# Nanobody design against an Oscillospiraceae helix-turn-helix protein

The target is a DNA-binding helix-turn-helix protein from Oscillospiraceae.

Target sequence, possibly a single domain: MGTEKSTLAIEIGRRIAERRKQLGLTQAQAAEKAGLTQQFFASVETGAKNIRAESIIKVSRALNISADFLLTGIVTDLDRHQVMKMLEPLDERQFLEIQNIIRDILKFGGCPPEI

Starting nanobody, numbered sequentially along the chain: EVQLLESGGGLVQPGGSLRLSCAASGRGLSSLTMAWFRQAPGKERELVSEIRPGGRIFYADSVKGRFTISRDNSKNTLYLQMNSLKPEDTAVYYCNAQRVLFYYVFSYWGQGTLVTVSS

A model of the two together, with the target as the first chain:
């Protein structure tokens, strides 16, 4: 929003707010869980304050998500590659069973299944 | 798919105790983050307590020292022992289960059980 708030701080705050809402938490509840004040937590979410390393650690633990994602917004290819490597040794029957599990998960998440 | 059913709510006098239970079906509890939330009339739903798969526990400051969350994985049941109850604890209590898959969260809720604390 203007030159007083950095674009990075705004994007970090947006990701924190999105994750908090996924978990069904108010700002007050998330702040309490993280050991931070509500005022500070709210300021971080709006991008009015830059979050320091100690505080991002507290927030990432409270919201059960990586600090890397909160800071960068990047879903790393390494995470996807590790899952694909776990799938590599499976035979055809095992692979089909994994596909069925994934389809069930996508149904719960409201995401359209891919086949 | 996880289905949750709370029980154990009721009317109790201030200073009394209740134990809430949440029976889970569909999947076992050991891989899920389990929690109790409550919603008092006219207020937003708030987190009371949470237990993660690794056993890490959180209590809201308003209940710390009075409430104890626990789970029995063999019975697929989550518990909330509530001691030293106050009128401010009056609310519908909800059992919550969350499965975290990378950047996705799947959340399951029970129907709620009413706890009333009054003289």
């Amino acid at each position: 929003m203007g030159t007083e708030k950095s674009t990075l701080a705004i994007e970090i705050g947006r990701r924190i707010a999105e994750r908090r809402k996924q978990l069904g938490l108010t700002q007050a509840q998330a702040a309490e869980k993280a050991g931070l004040t509500q005022q500070f937590f709210a300021s971080v979410e709006t991008g009015a304050k830059n979050i320091r390393a100690e505080s991002i650690i507290k927030v990432s633990r409270a919201l059960n998500i990586s600090a890397d994602f909160l800071l960068t917004g990047i879903v790393t290819d390494l995470d996807r590659h590790q899952v694909m490597k776990m799938l590599e040794p499976l035979d055809e029957r095992q692979f089909l069973e994994i596909q069925n599990i994934i389809r069930d998960i996508l149904k719960f998440g409201g995401c359209p299944p891919e086949i | 798919e996880v289905q949750l059913l709370e029980s154990g709510g009721g009317l109790v006098q201030p200073g009394g105790s209740l134990r809430l239970s949440c029976a889970a079906s569909g999947r076992g509890l050991s891989s899920l983050t389990m929690a109790w939330f409550r919603q008092a009339p006219g207020k937003e739903r708030e987190l009371v307590s949470e237990i993660r798969p690794g056993g890490r526990i959180f209590y809201a400051d308003s209940v710390k020292g009075r409430f104890t969350i626990s789970r029995d994985n063999s019975k697929n049941t989550l518990y909330l022992q509530m001691n030293s109850l106050k009128p401010e604890d009056t609310a519908v209590y909800y059992c919550n289960a969350q499965r975290v898959l990378f950047y996705y969260v799947f959340s399951y809720w029970g129907q709620g059980t009413l706890v009333t604390v009054s003289s």

All structures and binding outcomes here come from computation, and none has been measured.

Mutant 1. Changing the binder's glutamate 50 to tyrosine, tyrosine 103 to isoleucine and tyrosine 108 to valine is predicted to weaken binding. The mutant has no reliable pose. In the starting design, Glu50 in CDR2 forms a salt bridge with target Lys33, while Tyr103 in CDR3 lies against target Ile65, Phe69 and Val75 and hydrogen-bonds to Asp79. Losing the charge pair or the ring could be responsible, so the start remains the working design.

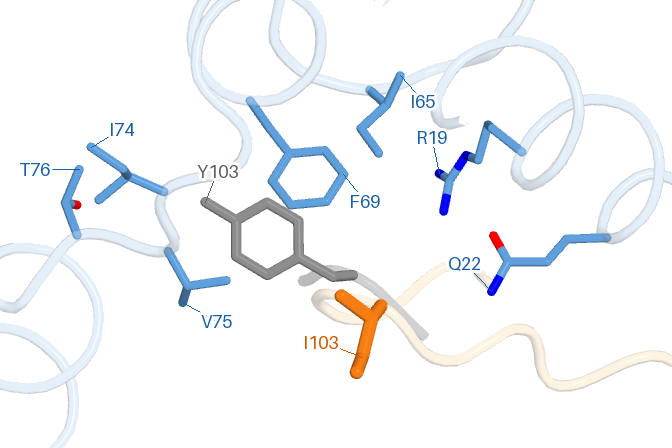
Tyrosine 103 to isoleucine, overlaid on the earlier pose near target Ile65, Phe69 and Val75, with the old side chain gray, the new one orange and target residues blue. The close-ups each come from a single predicted structure, whose polar contacts are dashed; the text counts only contacts that most of the models share.

Mutant 2. With leucine 101 to tyrosine and valine 105 to glutamine, both in CDR3, the predicted effect is negative. Leu101 touches target Ile105, and binder Val105 rests on target Gln22 and Leu23. The larger, more polar replacements may suit these contacts poorly, but the model cannot place the mutant with confidence.

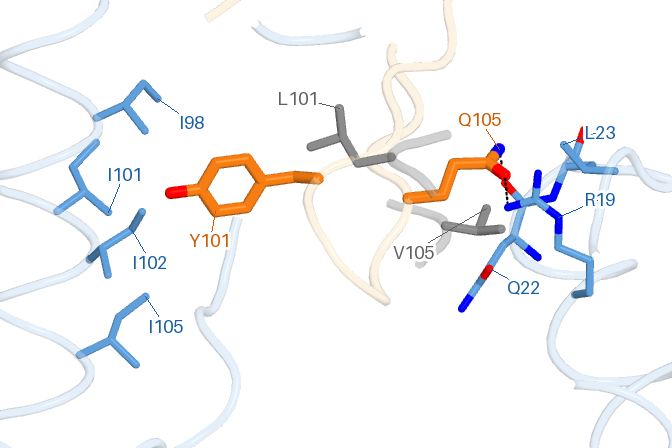
Leucine 101 to tyrosine and valine 105 to glutamine, with target Gln22, Leu23 and Ile105.

Mutant 3. Tyrosine 108 to phenylalanine leaves predicted binding essentially unchanged. Neither ring makes a consistent target contact from this CDR3 position, so the hydroxyl seems to matter little in this pose. The working design keeps tyrosine.

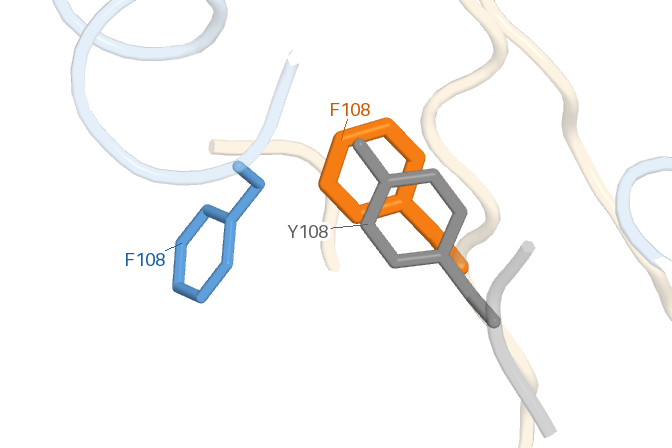
Binder tyrosine 108 to phenylalanine, shown with the target's own Phe108.

Mutant 4. The combination of glutamate 50 to proline, tyrosine 103 to phenylalanine and phenylalanine 106 to glycine is less likely to bind, by the model. No dependable pose emerges. The replacements remove the charge that pairs with target Lys33, the hydroxyl that reaches target Asp79 and the CDR3 ring that touches target Ile105. Proline and glycine may also disturb the binder's backbone.

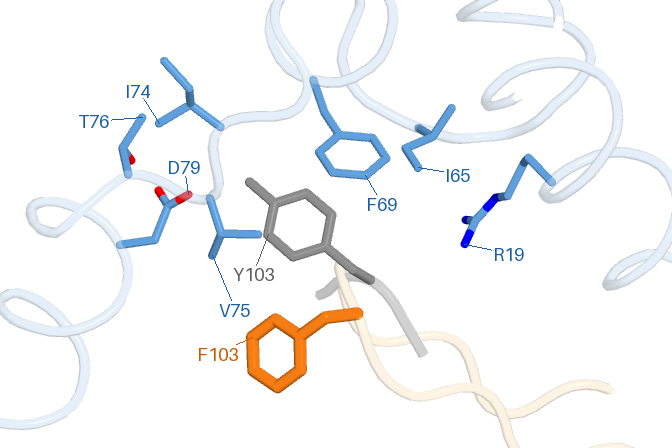
Tyrosine 103 to phenylalanine, overlaid on the earlier pose near target Phe69, Val75 and Asp79.

Mutant 5. Glutamate 50 to threonine, leucine 101 to phenylalanine and valine 105 to alanine together are predicted to impair binding, and the pose is uncertain. Threonine cannot form the salt bridge to target Lys33, and alanine offers target Leu23 less surface than valine does. Mutants 1 and 4 also lose Glu50, which suggests that its charge matters, though none of them tests it alone.

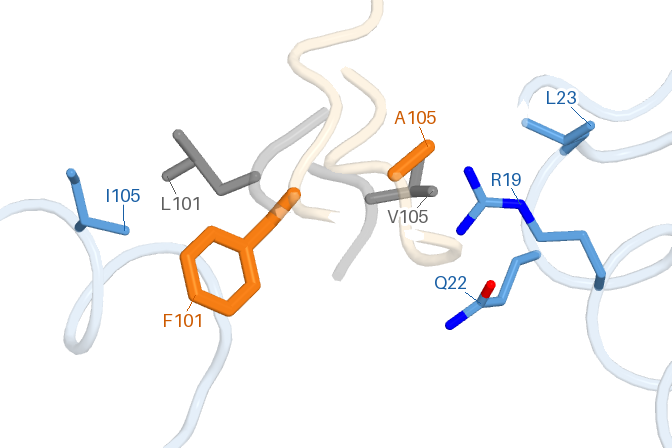
Leucine 101 to phenylalanine and valine 105 to alanine, overlaid on the earlier pose near target Gln22, Leu23 and Ile105.

Mutant 6. The modelled interaction gets weaker with valine 105 to phenylalanine. Both residues are hydrophobic, so the likely difficulty is shape: a ring may not fit where the compact valine meets target Gln22 and Leu23. There is no trustworthy pose to confirm this.

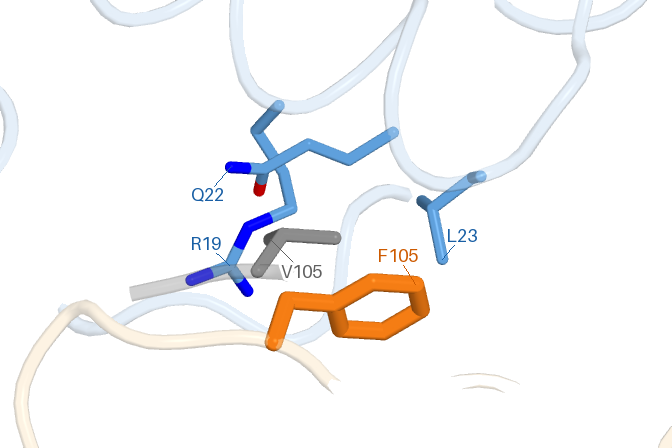
Valine 105 to phenylalanine beside target Arg19, Gln22 and Leu23.

Mutant 7. Replacing arginine 52 in CDR2 with tryptophan is predicted to weaken binding, and leaves the binder without a well-defined placement. Arg52 hydrogen-bonds to the backbone of target Arg61 and Ala62 and lies against Asn64. Those bonds, which tryptophan is poorly shaped to reproduce, apparently outweigh any repulsion from nearby target Lys33.

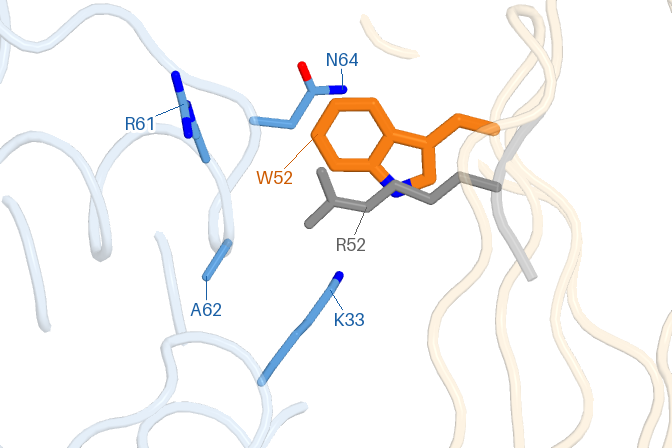
Arginine 52 to tryptophan with target Lys33, Arg61, Ala62 and Asn64.

Mutant 8. For tyrosine 103 to lysine, the predicted effect is positive. The pose shifts, and Lys103 keeps the contact with target Phe69 while giving up those with Ile65, Val75 and Asp79. Its backbone now hydrogen-bonds to target Gln22, and binder Val105 reaches target Arg19. The flexible side chain may let CDR3 settle more favorably, so losing the ring need not explain mutant 1. This becomes the working design.

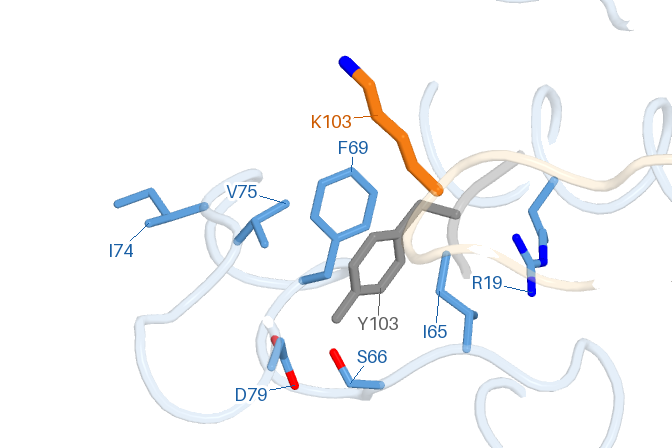
Tyrosine 103 to lysine among target Ile65, Phe69, Val75 and Asp79.

Mutant 9. Phenylalanine 102 to aspartate, in CDR3, makes the working design less likely to bind, by the model. The ring lies across target Val75, Asp79, Arg80 and Val83, whereas aspartate keeps only the backbone hydrogen bond to target Arg19. The pose moves, and binder Gln98 loses its bond to the backbone of target Leu23. The new charge seems to gain nothing here to offset the lost packing.

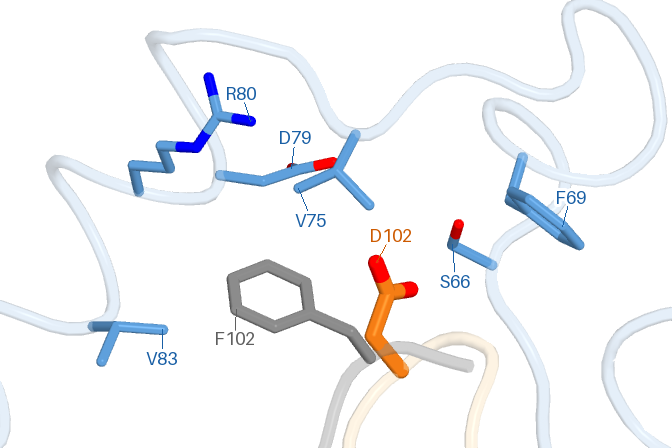
Phenylalanine 102 to aspartate near target Val75, Asp79, Arg80 and Val83.

Mutant 10. Phenylalanine 58 to histidine, phenylalanine 102 to aspartate and phenylalanine 106 to aspartate are together predicted to improve binding. In a shifted pose, Asp102 hydrogen-bonds to target Ser66 and, through its backbone, to Arg19 and Asp77, despite sharing the charge of Asp77. Asp106 trades packing against target Ile101, Ile105 and Pro112 for a hydrogen bond to His81, close to the like-charged Glu88. His58 in CDR2 still touches target Lys33 but leaves Glu32. Binder Arg27 in CDR1 now bonds to the backbone of target Leu90, pairs with Glu92 and touches Phe95. Given mutant 9, the value of Asp102 appears to depend on its companions. All three replacements enter the working design.

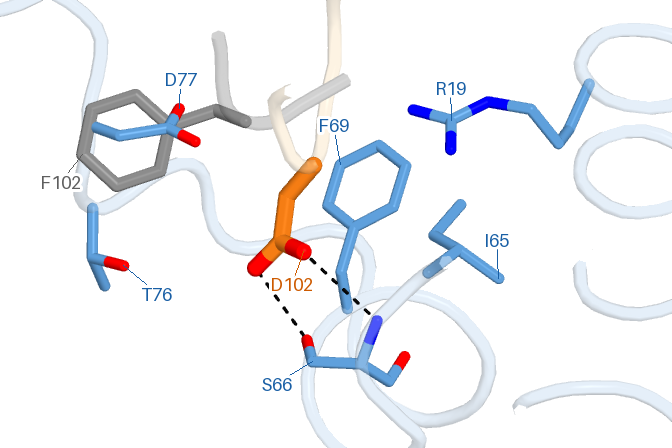
Phenylalanine 102 to aspartate, with the old binder overlaid on the new pose, near target Arg19, Ser66, Phe69 and Asp77.

Mutant 11. The modelled interaction gets much weaker with arginine 52 to tyrosine, histidine 58 to glutamine and aspartate 102 to glutamine. No reliable pose remains. The replacements put at risk the bond from Arg52 to the backbone of target Arg61, the His58 contact with target Lys33 and the Asp102 bonds to target Ser66. Mutant 7 makes the loss of Arg52 a plausible contributor.

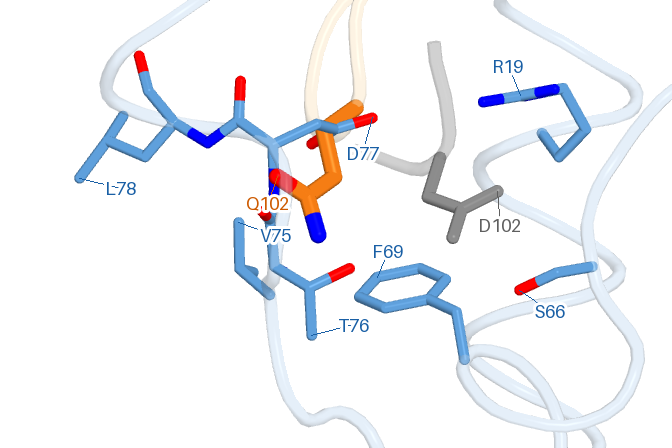
Aspartate 102 to glutamine, overlaid on the earlier pose near target Arg19, Ser66 and Asp77.

Mutant 12. Arginine 27 to tryptophan, leucine 101 to isoleucine and tyrosine 108 to valine have a strongly negative predicted effect. In the working design, Arg27 pairs with target Glu92, Leu101 lies against target Asp77 and His81, and Tyr108 now hydrogen-bonds to target Glu88. Tryptophan lacks the charge, isoleucine branches closer to the backbone and valine has no hydroxyl. With the pose unresolved, these effects cannot be separated.

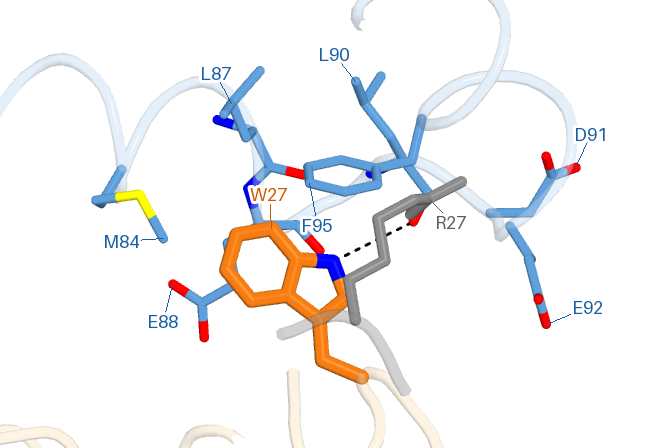
Arginine 27 to tryptophan near target Leu90, Glu92 and Phe95.

Mutant 13. Arginine 27 to tryptophan with leucine 101 to phenylalanine is predicted to strengthen binding greatly. Trp27 gives up the salt bridge but covers target Met84, Leu87 and Phe95 and hydrogen-bonds to the backbone of Leu87 and Leu90. Phe101 keeps the leucine's contacts and extends to target Arg80 and Met84. Binder Glu1 gains a backbone bond to target Leu90, Asp102 exchanges a bond to the backbone of target Ser66 for one to Thr76, and Tyr104 leaves target Leu78. The rings probably bury the hydrophobic surface around Met84, though their separate shares are unknown. Trp27 alone is thus unlikely to explain mutant 12. Both replacements are carried forward.

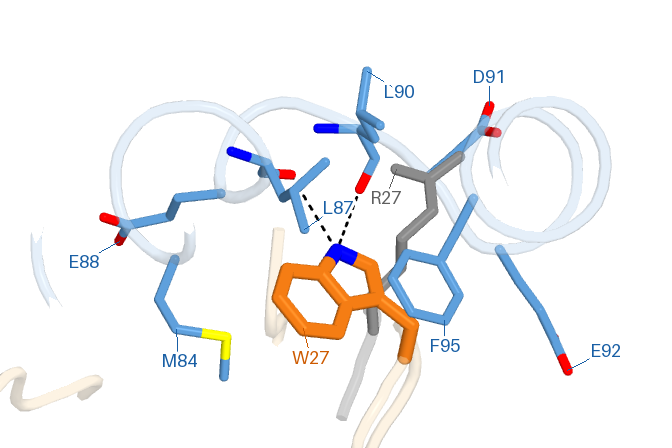
Arginine 27 to tryptophan with target Met84, Leu87, Leu90 and Phe95.

Mutant 14. Phenylalanine 101 to tyrosine and tyrosine 104 to arginine are predicted to impair binding. Tyr101 keeps its backbone bond to target Arg19 but touches Leu78 in place of Asp77, Arg80, His81 and Met84. Arg104 only grazes target Arg19 and Gln22, whereas tyrosine rested on His81. Binder Trp27 also loses target Met84, and Glu1 loses its backbone bonds. A new bond from binder Thr33 to target Asn64 apparently does not make up for this.

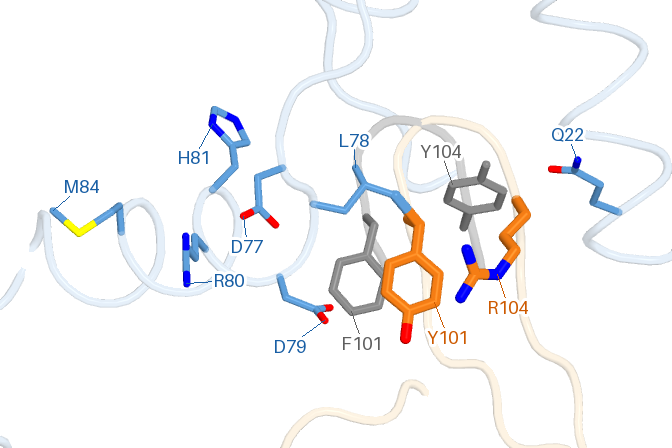
Phenylalanine 101 to tyrosine and tyrosine 104 to arginine near target Gln22, Leu78, His81 and Met84.

Mutant 15. With arginine 56 to glutamine, glutamine 98 to valine and arginine 99 to leucine, the binder is far less likely to bind, by the model, and has no settled pose. Arg56 in CDR2 sits near the like-charged target Arg61. In CDR3, Gln98 only brushes target Leu23, and Arg99 lies against target Met84. These modest contacts do not explain so large a drop.

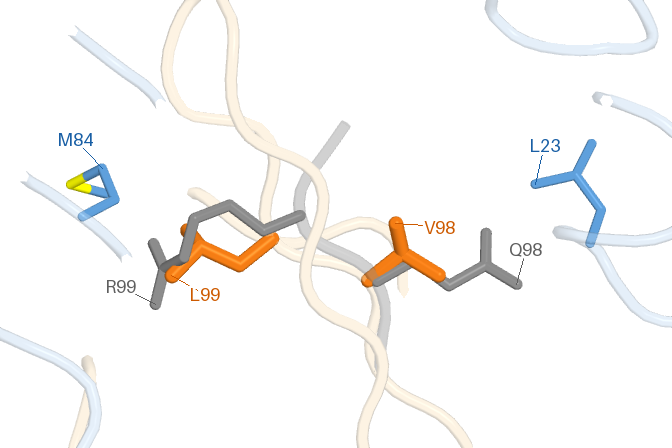
Glutamine 98 to valine and arginine 99 to leucine, overlaid on the earlier pose near target Leu23 and Met84.

Mutant 16. Valine 105 to phenylalanine, made on the current working design, is predicted to weaken binding sharply. The ring still meets target Gln22 and Leu23 but loses Arg19. Although binder Tyr104 gains target Val75 and Leu78, Glu1 loses its bond to target Leu90, Trp27 its bond to Leu87, and Phe37 its contact with Leu25. The extra bulk seems to unseat distant parts of the interface.

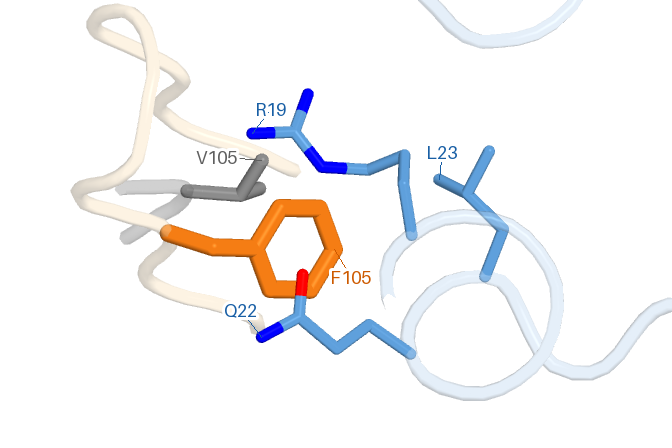
Valine 105 to phenylalanine with target Arg19, Gln22 and Leu23.

The best design overall is mutant 13, which has a confidently modelled interface and is predicted to bind far better than the start. It carries Trp27, His58, Phe101, Asp102, Lys103 and Asp106.

Final sequence: EVQLLESGGGLVQPGGSLRLSCAASGWGLSSLTMAWFRQAPGKERELVSEIRPGGRIHYADSVKGRFTISRDNSKNTLYLQMNSLKPEDTAVYYCNAQRVFDKYVDSYWGQGTLVTVSS

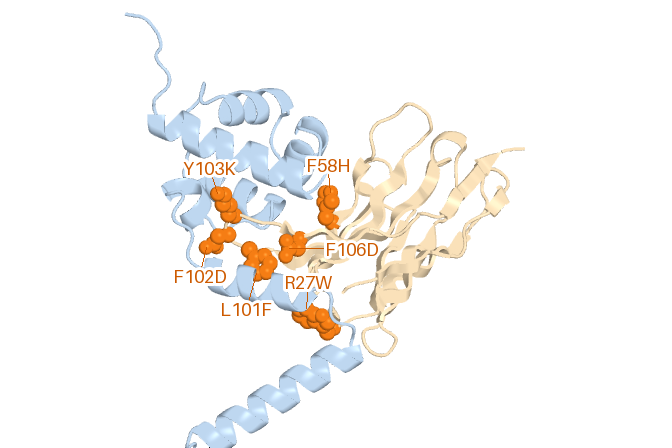
The final complex, with the target pale blue, the binder pale orange and side chains that differ from the start as orange spheres.

The predictions favor large aromatic residues at binder positions 27 and 101, covering the target surface formed by His81, Met84, Leu87 and Phe95. In CDR3 they favor a flexible lysine at 103 against target Phe69 and Val75, and a compact valine at 105 against target Arg19, Gln22 and Leu23. Aspartates at 102 and 106 are favored as part of a set with His58. In the final model, Asp102 bonds to target Thr76, and Asp106 to target His81 and Lys85.

In CDR2, the predictions favor keeping Arg52 for its bonds to the backbone of target Arg61 and Ala62 and, less certainly, Glu50 for its salt bridge to target Lys33. They argue against tryptophan at 52, phenylalanine at 105, aspartate at 102 without its accompanying replacements, and the pairing of tyrosine at 101 with arginine at 104.